# Nanobody design against a putative TrmH family methyltransferase

The target is a putative TrmH family tRNA/rRNA methyltransferase from Peptostreptococcaceae.

Target sequence: MTDENRFVLILDRIQDPGNMGTIIRSAHAAGVDAIVALKGCVDVYNPKVIRSTMGSIFDMNIIHTTQEEALRVLKLKNFDIVSSYLDTNNYYNTVEYNYKTALVIGNEANGINEELVSKSDVLVKIPIYGKAESLNAAISSAILMYEIKKYLV

Starting nanobody, numbered sequentially along the chain: QVQLQESGGGLVQAGDSLRLSCTTSGSTFSELDMGWFRQAPGEEREFGASISKRGTTKYADSVKGRFTISRDNAKNTVYLQMNSLKAEDTAVYYCAALYYDERSGKEPELYWGQGTQVTVSS

This is the structural model for those sequences.
């Protein structure tokens, strides 16, 4: 991450190769400056991940690091940390996002770990109007990325 | 089928320059996006630089301004010029080639070289 990065994506233990590839492709399309893949994510160079990016893997800045180092750098560079989290009153489309935003997307089954949640500046949710219990992680990330991007022009 | 052969690695001192080469075999080089990735001991492979089949370049933030990727289609070769080398640049450097034809509907194919060691001593 550099001082010129304004929009970064933090991935906490994204383990499904299809989700990872779709997230990478979506981040590239949304103009995300960097993806930070925390320890515990699937190998981004796994053939299924590569297929799912549809060639975007070479155009995306992907950083592999630990949660501790990522949090240290995010605070140093003055990023607001936004986490997708169901136990909040903040709908994703009611928040005015800051100039420097780091969006956290969590593990498909377990969500975002407790430390990342506790260090988040904003917790947001995507409302579910139907009978489904949750959205796919890659779909959730794309919805959130494009909403946040509106505030970074 | 694409085969990649890297060369140019070695031991250098901090501040030195080094040029890596990666030669492809096969008749499709002009259709390939090419890249250099690196892997330090105990770490995951990370993106360094890429150059598309149309000549568009991209760099990781950690190497921008110090590394230059280029290609010579007549020689089926991609180069990585590494200037102002630092100890943290020590890694195995891998050449990569990506074939993807959106019109064909075929899955992207990613090819890797065997890697060449670059060691930067302080």
């Amino acid at each position: 991450m550099t001082d010129e990065n304004r929009f970064v994506l933090i991935l906490d233990r994204i383990q499904d190769p299809g989700n990872m590839g779709t997230i990478i492709r979506s981040a590239h399309a949304a103009g995300v400056d960097a993806i930070v893949a925390l320890k515990g994510c699937v190998d981004v160079y796994n053939p299924k991940v590569i297929r799912s990016t549809m060639g975007s893997i070479f155009d995306m800045n992907i950083i592999h690091t630990t949660q501790e180092e990522a949090l240290r750098v995010l605070k140093l560079k003055n990023f607001d940390i936004v986490s997708s989290y169901l136990d909040t009153n903040n709908y994703y489309n009611t928040v005015e996002y800051n100039y420097k935003t780091a969006l956290v997307i969590g593990n498909e089954a377990n969500g975002i770990n407790e430390e990342l949640v506790s260090k988040s500046d904003v917790l947001v949710k995507i409302p579910i109007y139907g009978k489904a219990e949750s959205l796919n992680a890659a779909i959730s990330s794309a919805i959130l990325m494009y909403e946040i991007k509106k505030y970074l022009v | 089928q694409v085969q990649l052969q890297e060369s140019g690695g070695g031991l250098v001192q901090a501040g030195d320059s080094l040029r890596l080469s990666c030669t492809t075999s096969g008749s499709t080089f002009s259709e390939l996006d090419m890249g250099w990735f690196r892997q330090a001991p105990g770490e995951e492979r990370e993106f360094g630089a890429s150059i598309s089949k149309r000549g568009t370049t991209k760099y990781a933030d950690s190497v921008k301004g110090r590394f230059t990727i280029s290609r010579d289609n007549a020689k089926n070769t991609v180069y990585l010029q590494m200037n102002s080398l630092k100890a943290e640049d020590t890694a195995v450097y891998y050449c990569a080639a990506l074939y993807y034809d959106e019109r064909s509907g075929k899955e992207p194919e990613l090819y890797w070289g065997q890697g060449t060691q670059v060691t930067v001593s302080s």

Every structure and effect on binding described here comes from computation, not from experiment.

## 1. Mutant L110R

The starting design is the current lead, and it cannot be placed reliably on the target, so its contacts are unknown. What happens when its CDR3 residue L110 becomes a positively charged arginine?

Result: Predicted binding is weaker. The mutant's placement is also uncertain, so no contact explains the loss.

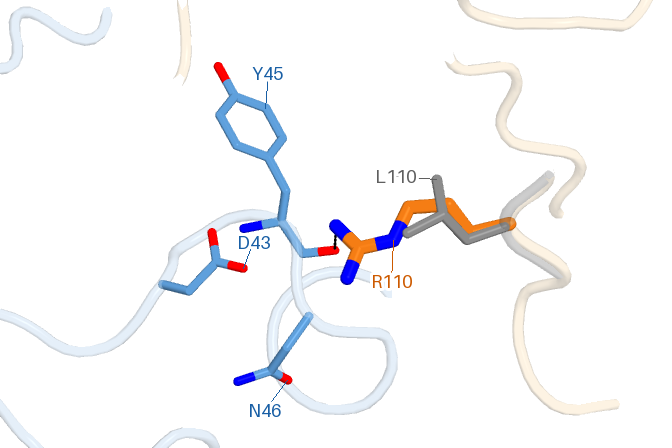
L110R near target D43, Y45 and N46, with the old side chain in gray (overlaid on the new pose), the new one in orange and target residues in blue. In every panel, a dashed line is a polar contact in that particular model; the description keeps to bonds found in a majority of the models.

## 2. Mutant A96D

Binder A96, in CDR3, likewise has no known partner. How does an acidic side chain fare in place of this small nonpolar one?

Result: The replacement weakens predicted binding. Neither design has a dependable pose, which leaves the cause open.

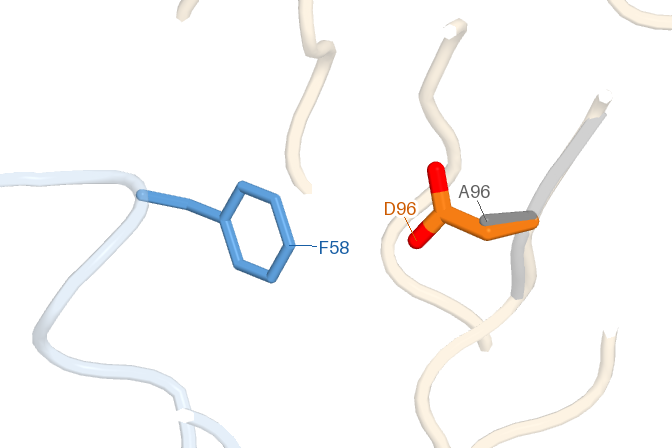
A96D near target F58, with the old binder overlaid on the new pose.

## 3. Mutant K58N

Binder K58 lies in CDR2, its contacts also unknown. What follows from exchanging this long, charged residue for a short, neutral amide?

Result: Predicted binding is much stronger, and this mutant becomes the current lead. The nanobody now has a defined pose, in which its N58 hydrogen-bonds to the backbone of target M60. An amide can both donate and accept hydrogen bonds, which probably suits exposed backbone, though removing the lysine may also help.

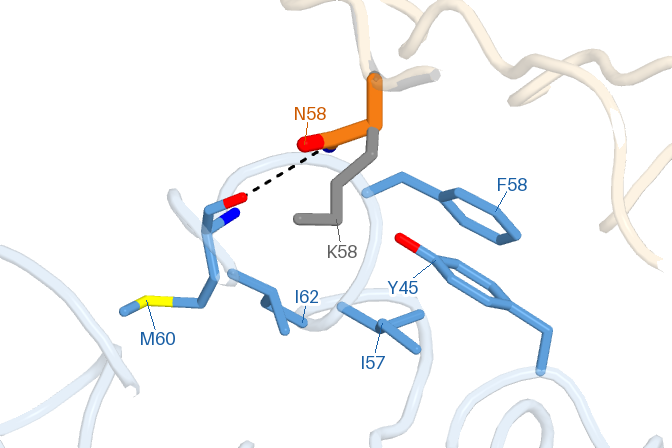
K58N near target I57, F58 and M60, with the old binder overlaid on the new pose.

## 4. Mutant P108E

In the current lead, CDR3 residue P108 rests against target R51 and M54. What does a flexible, acidic glutamate do here?

Result: Predicted binding is weaker. E108 keeps both partners, reaches target I50, and hydrogen-bonds to T53 and the backbone of M54 and G55. The nanobody shifts, however. Its F37, S50 and N58 gain contacts with target F58, while its F47 leaves target Y45 and its S52 loses packing with target F58 and a hydrogen bond to D59. The gains apparently fail to repay those losses.

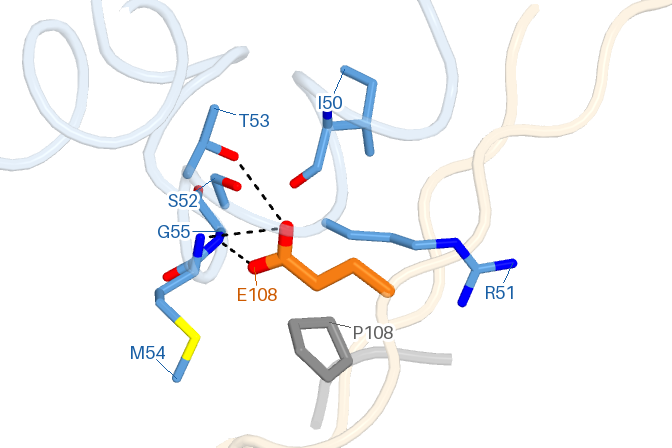
P108E with target I50, R51, T53, M54 and G55.

## 5. Mutant Y100D and L110H

In CDR3, Y100 lies against target M54, and L110 against target P47. What if they become aspartate and histidine, respectively?

Result: The pair makes predicted binding much weaker, and the nanobody no longer has a reliable pose. More polar side chains probably suit these nonpolar partners poorly, but the two effects cannot be separated.

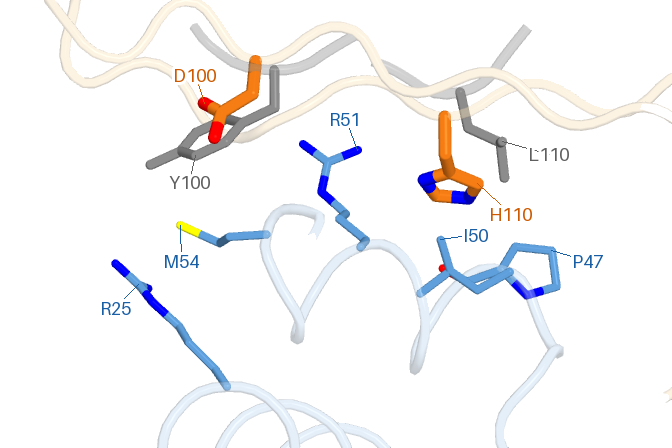
Y100D and L110H with target R25, P47, I50, R51 and M54.

## 6. Mutant S50K

The small CDR2 residue S50 touches target F58. How does a long lysine compare?

Result: This mutant has weaker predicted binding. K50 still touches target F58 and hydrogen-bonds to the backbone of I57 and M60, while binder L110 reaches target I50. But binder N58 loses its bond to M60, and binder T56 its packing with target D59. The lysine seems to displace useful interactions as it makes its own.

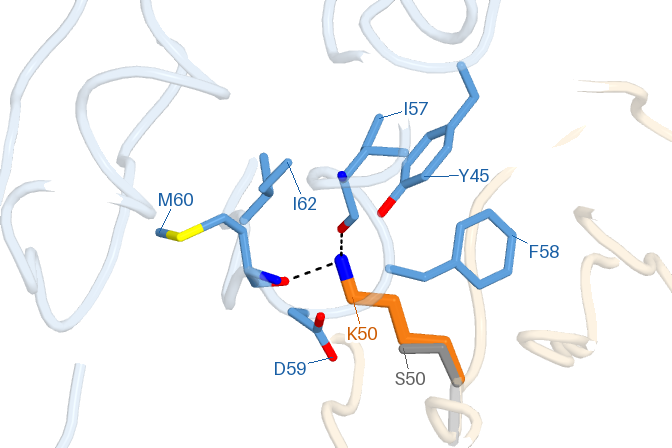
S50K near target I57, F58, D59 and M60, with the old binder overlaid on the new pose.

## 7. Mutant L98I

CDR3 residue L98 sits against target I50 and F58. Does it matter if isoleucine moves the side-chain branch closer to the backbone?

Result: Predicted binding weakens. I98 has the same partners, so the contacts alone do not explain the change. Its shape may fit this hydrophobic patch less closely.

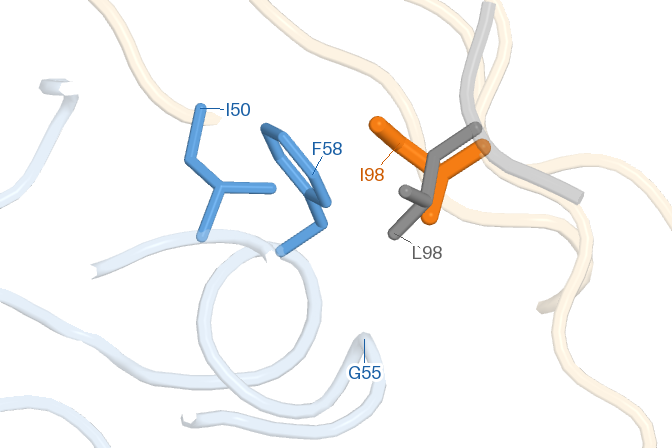
L98I with target I50, G55 and F58.

## 8. Mutant P108A

Binder P108 contacts target R51 and M54. What happens when its ring gives way to alanine's methyl group?

Result: Predicted binding is essentially unchanged, and the current lead keeps P108. A108 holds the same partners, while binder F37 gains contact with target I50, and binder Y100 with target G55. Taken with P108E, this suggests that a compact nonpolar side chain matters more than the ring itself.

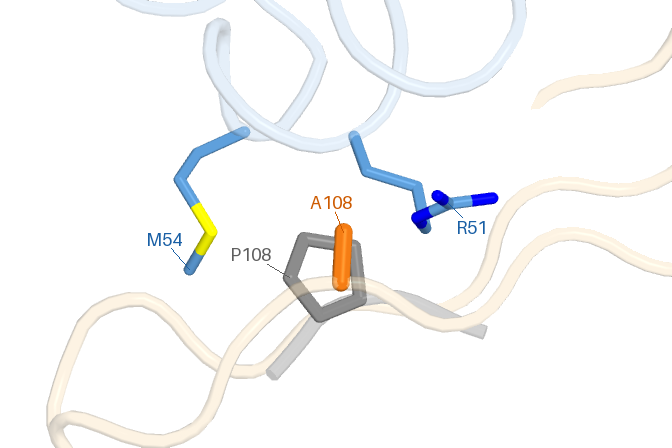
P108A with target R51 and M54.

## 9. Mutant Y100F

Binder Y100 leans on target M54. What is the effect of removing its hydroxyl group?

Result: Predicted binding stays about the same, so Y100 is retained. F100 also meets target M54, suggesting that the aromatic ring provides the useful contact.

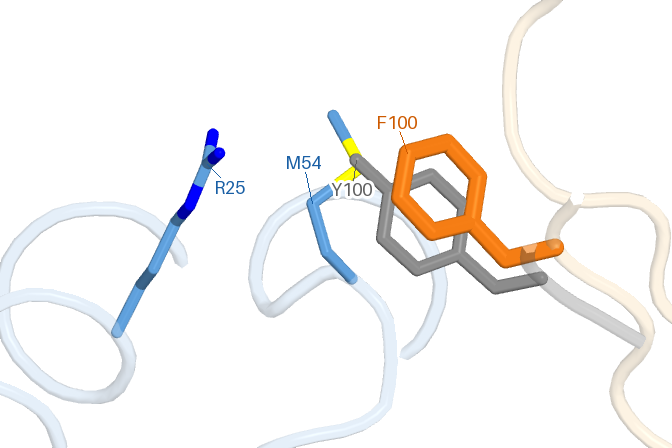
Y100F with target R25 and M54.

## 10. Mutant R54K and N58G

In CDR2, R54 lies against target D59 and forms a salt bridge with it, while N58 bonds to the backbone of target M60. How do lysine and glycine perform in their places?

Result: Together they give weaker predicted binding. K54 keeps the salt bridge but not the packing, and G58 makes no lasting contact. Either the lost packing or the missing hydrogen bond could be responsible.

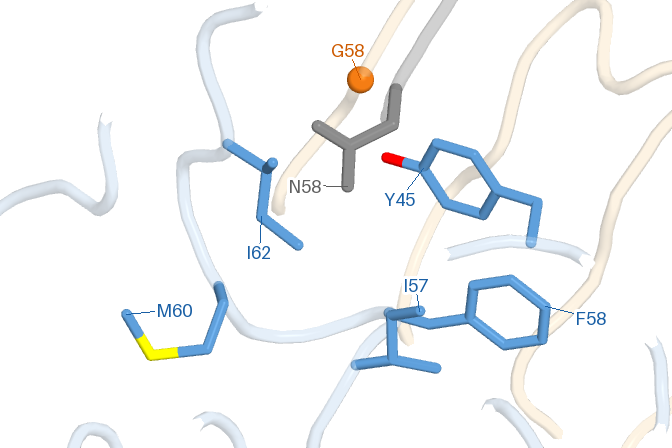
N58G with target Y45, I57, F58, M60 and I62.

## 11. Mutant R54L

Binder R54 pairs its positive charge with target D59. What if a nonpolar leucine takes over?

Result: Predicted binding is weaker. L54 has no consistent partner, and binder S52 loses contact with target F58. Leucine cannot form a salt bridge, which is the likely cost.

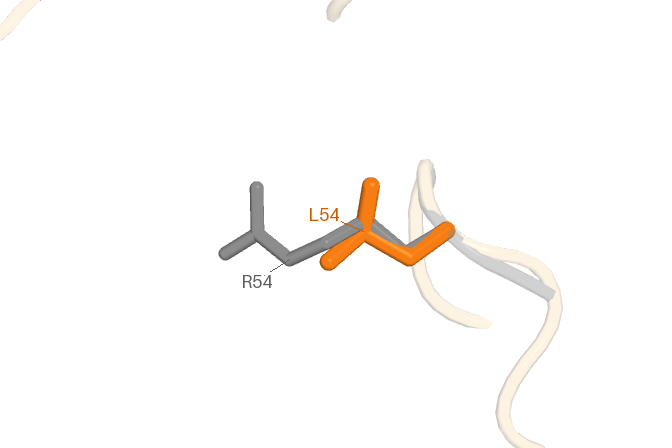
R54L, with the old binder overlaid on the new pose and no target residue near enough to draw.

## 12. Mutant S52D and L110F

CDR2 residue S52 touches target F58 and D59 and hydrogen-bonds to the latter, while binder L110 touches target P47. What comes of an acid at the first position and an aromatic ring at the second?

Result: Predicted binding comes out weaker. D52 makes no stable contact, and F110 meets target I50 and F58 in a shifted pose. Binder F37 and N58 gain contacts with target F58, and binder W112 replaces F47 against target Y45. Target D59 loses its salt bridge to binder R54 and its packing with binder T56. Repulsion between D52 and D59 is plausible, but neither replacement is tested alone.

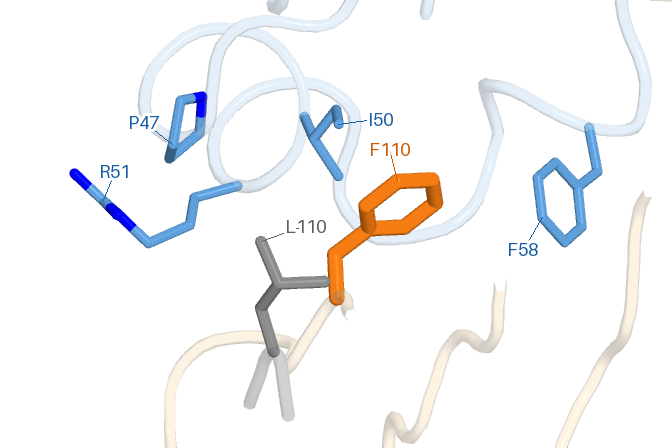
L110F with target P47, I50, R51 and F58.

## 13. Mutant S52T

Binder S52 sits against target F58 and hydrogen-bonds to D59. How does threonine, which keeps the hydroxyl and adds a methyl group, compare?

Result: The replacement weakens predicted binding. T52 only grazes target D59, and the pose moves. Binder F37, S50 and N58 gain contacts with target F58, but binder D33 leaves it, binder F47 leaves target Y45, and the R54 salt bridge breaks. The site may be too tight for anything larger than serine, which would also fit the aspartate mutant.

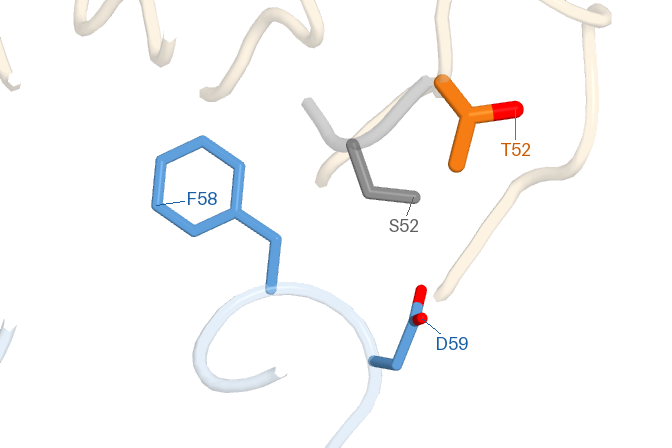
S52T with target F58 and D59.

## 14. Mutant L98F

Binder L98 contacts target I50 and F58. What does a larger, flat phenylalanine do on this patch?

Result: Predicted binding becomes much stronger, and L98F joins K58N in the current lead. F98 keeps both partners and extends to target M54 and G55. The ring probably covers this nonpolar surface more fully than leucine or isoleucine can.

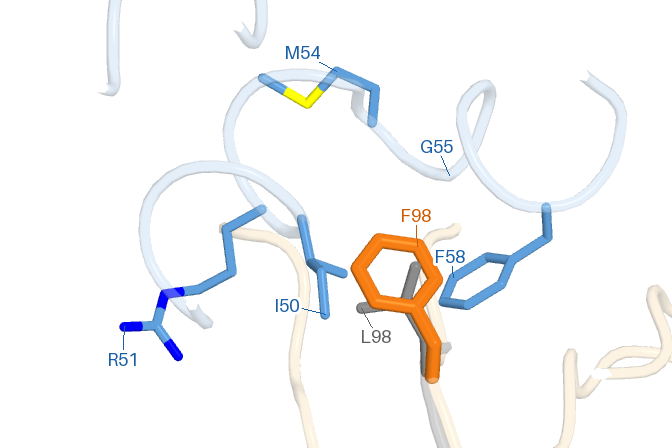
L98F with target I50, R51, M54, G55 and F58.

## 15. Mutant T56S and A96M

In the current lead, CDR2 residue T56 touches target D59 and hydrogen-bonds to it, while binder A96 has no regular partner. What happens when the first shrinks to serine and the second grows to methionine?

Result: Predicted binding is stronger, and both replacements are kept. S56 preserves the hydrogen bond without the packing, and M96 reaches target F58. Added hydrophobic contact is a plausible reason, although neither replacement can be credited alone.

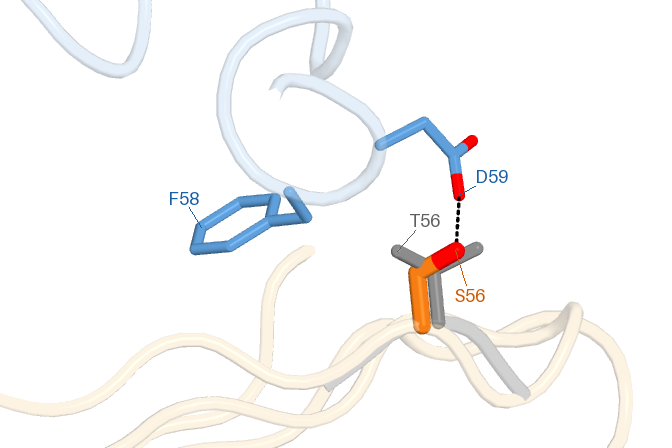
T56S with target F58 and D59.

## What this target wants from a binder

The best design carries T56S, K58N, A96M and L98F. Its predicted binding is much stronger than the starting nanobody's, and its interface is modelled with confidence.

Final sequence: QVQLQESGGGLVQAGDSLRLSCTTSGSTFSELDMGWFRQAPGEEREFGASISKRGSTNYADSVKGRFTISRDNAKNTVYLQMNSLKAEDTAVYYCMAFYYDERSGKEPELYWGQGTQVTVSS

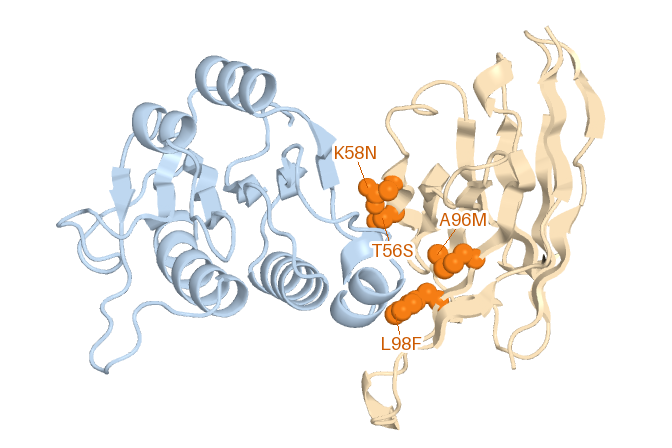
The final complex, with the target in pale blue, the binder in pale orange and side chains that differ from the start as orange spheres.

The predictions favor broad nonpolar coverage of target I50, M54 and F58. On the binder, that means an aromatic ring at 98, one of the two largest gains, alongside a ring at 100 and a compact proline or alanine at 108. Binder M96 adds contact with target F58, binder L110 covers target P47, I50 and R51, and framework residues F37 and F47 meet target Y45.

In CDR2, they favor closely fitted polar groups. Asparagine at 58, the other large gain, bonds to the backbone of target M60. Serine at 52, arginine at 54 and a hydroxyl at 56 surround target D59.

They disfavor larger residues at binder 50 and 52, leucine at 54, isoleucine at 98, acids at 96 and 108, arginine at 110, and the polar pair D100 and H110. New hydrogen bonds are no guarantee of progress: mutants that gain them while disrupting existing contacts with target Y45, D59 or M60 have weaker predicted binding.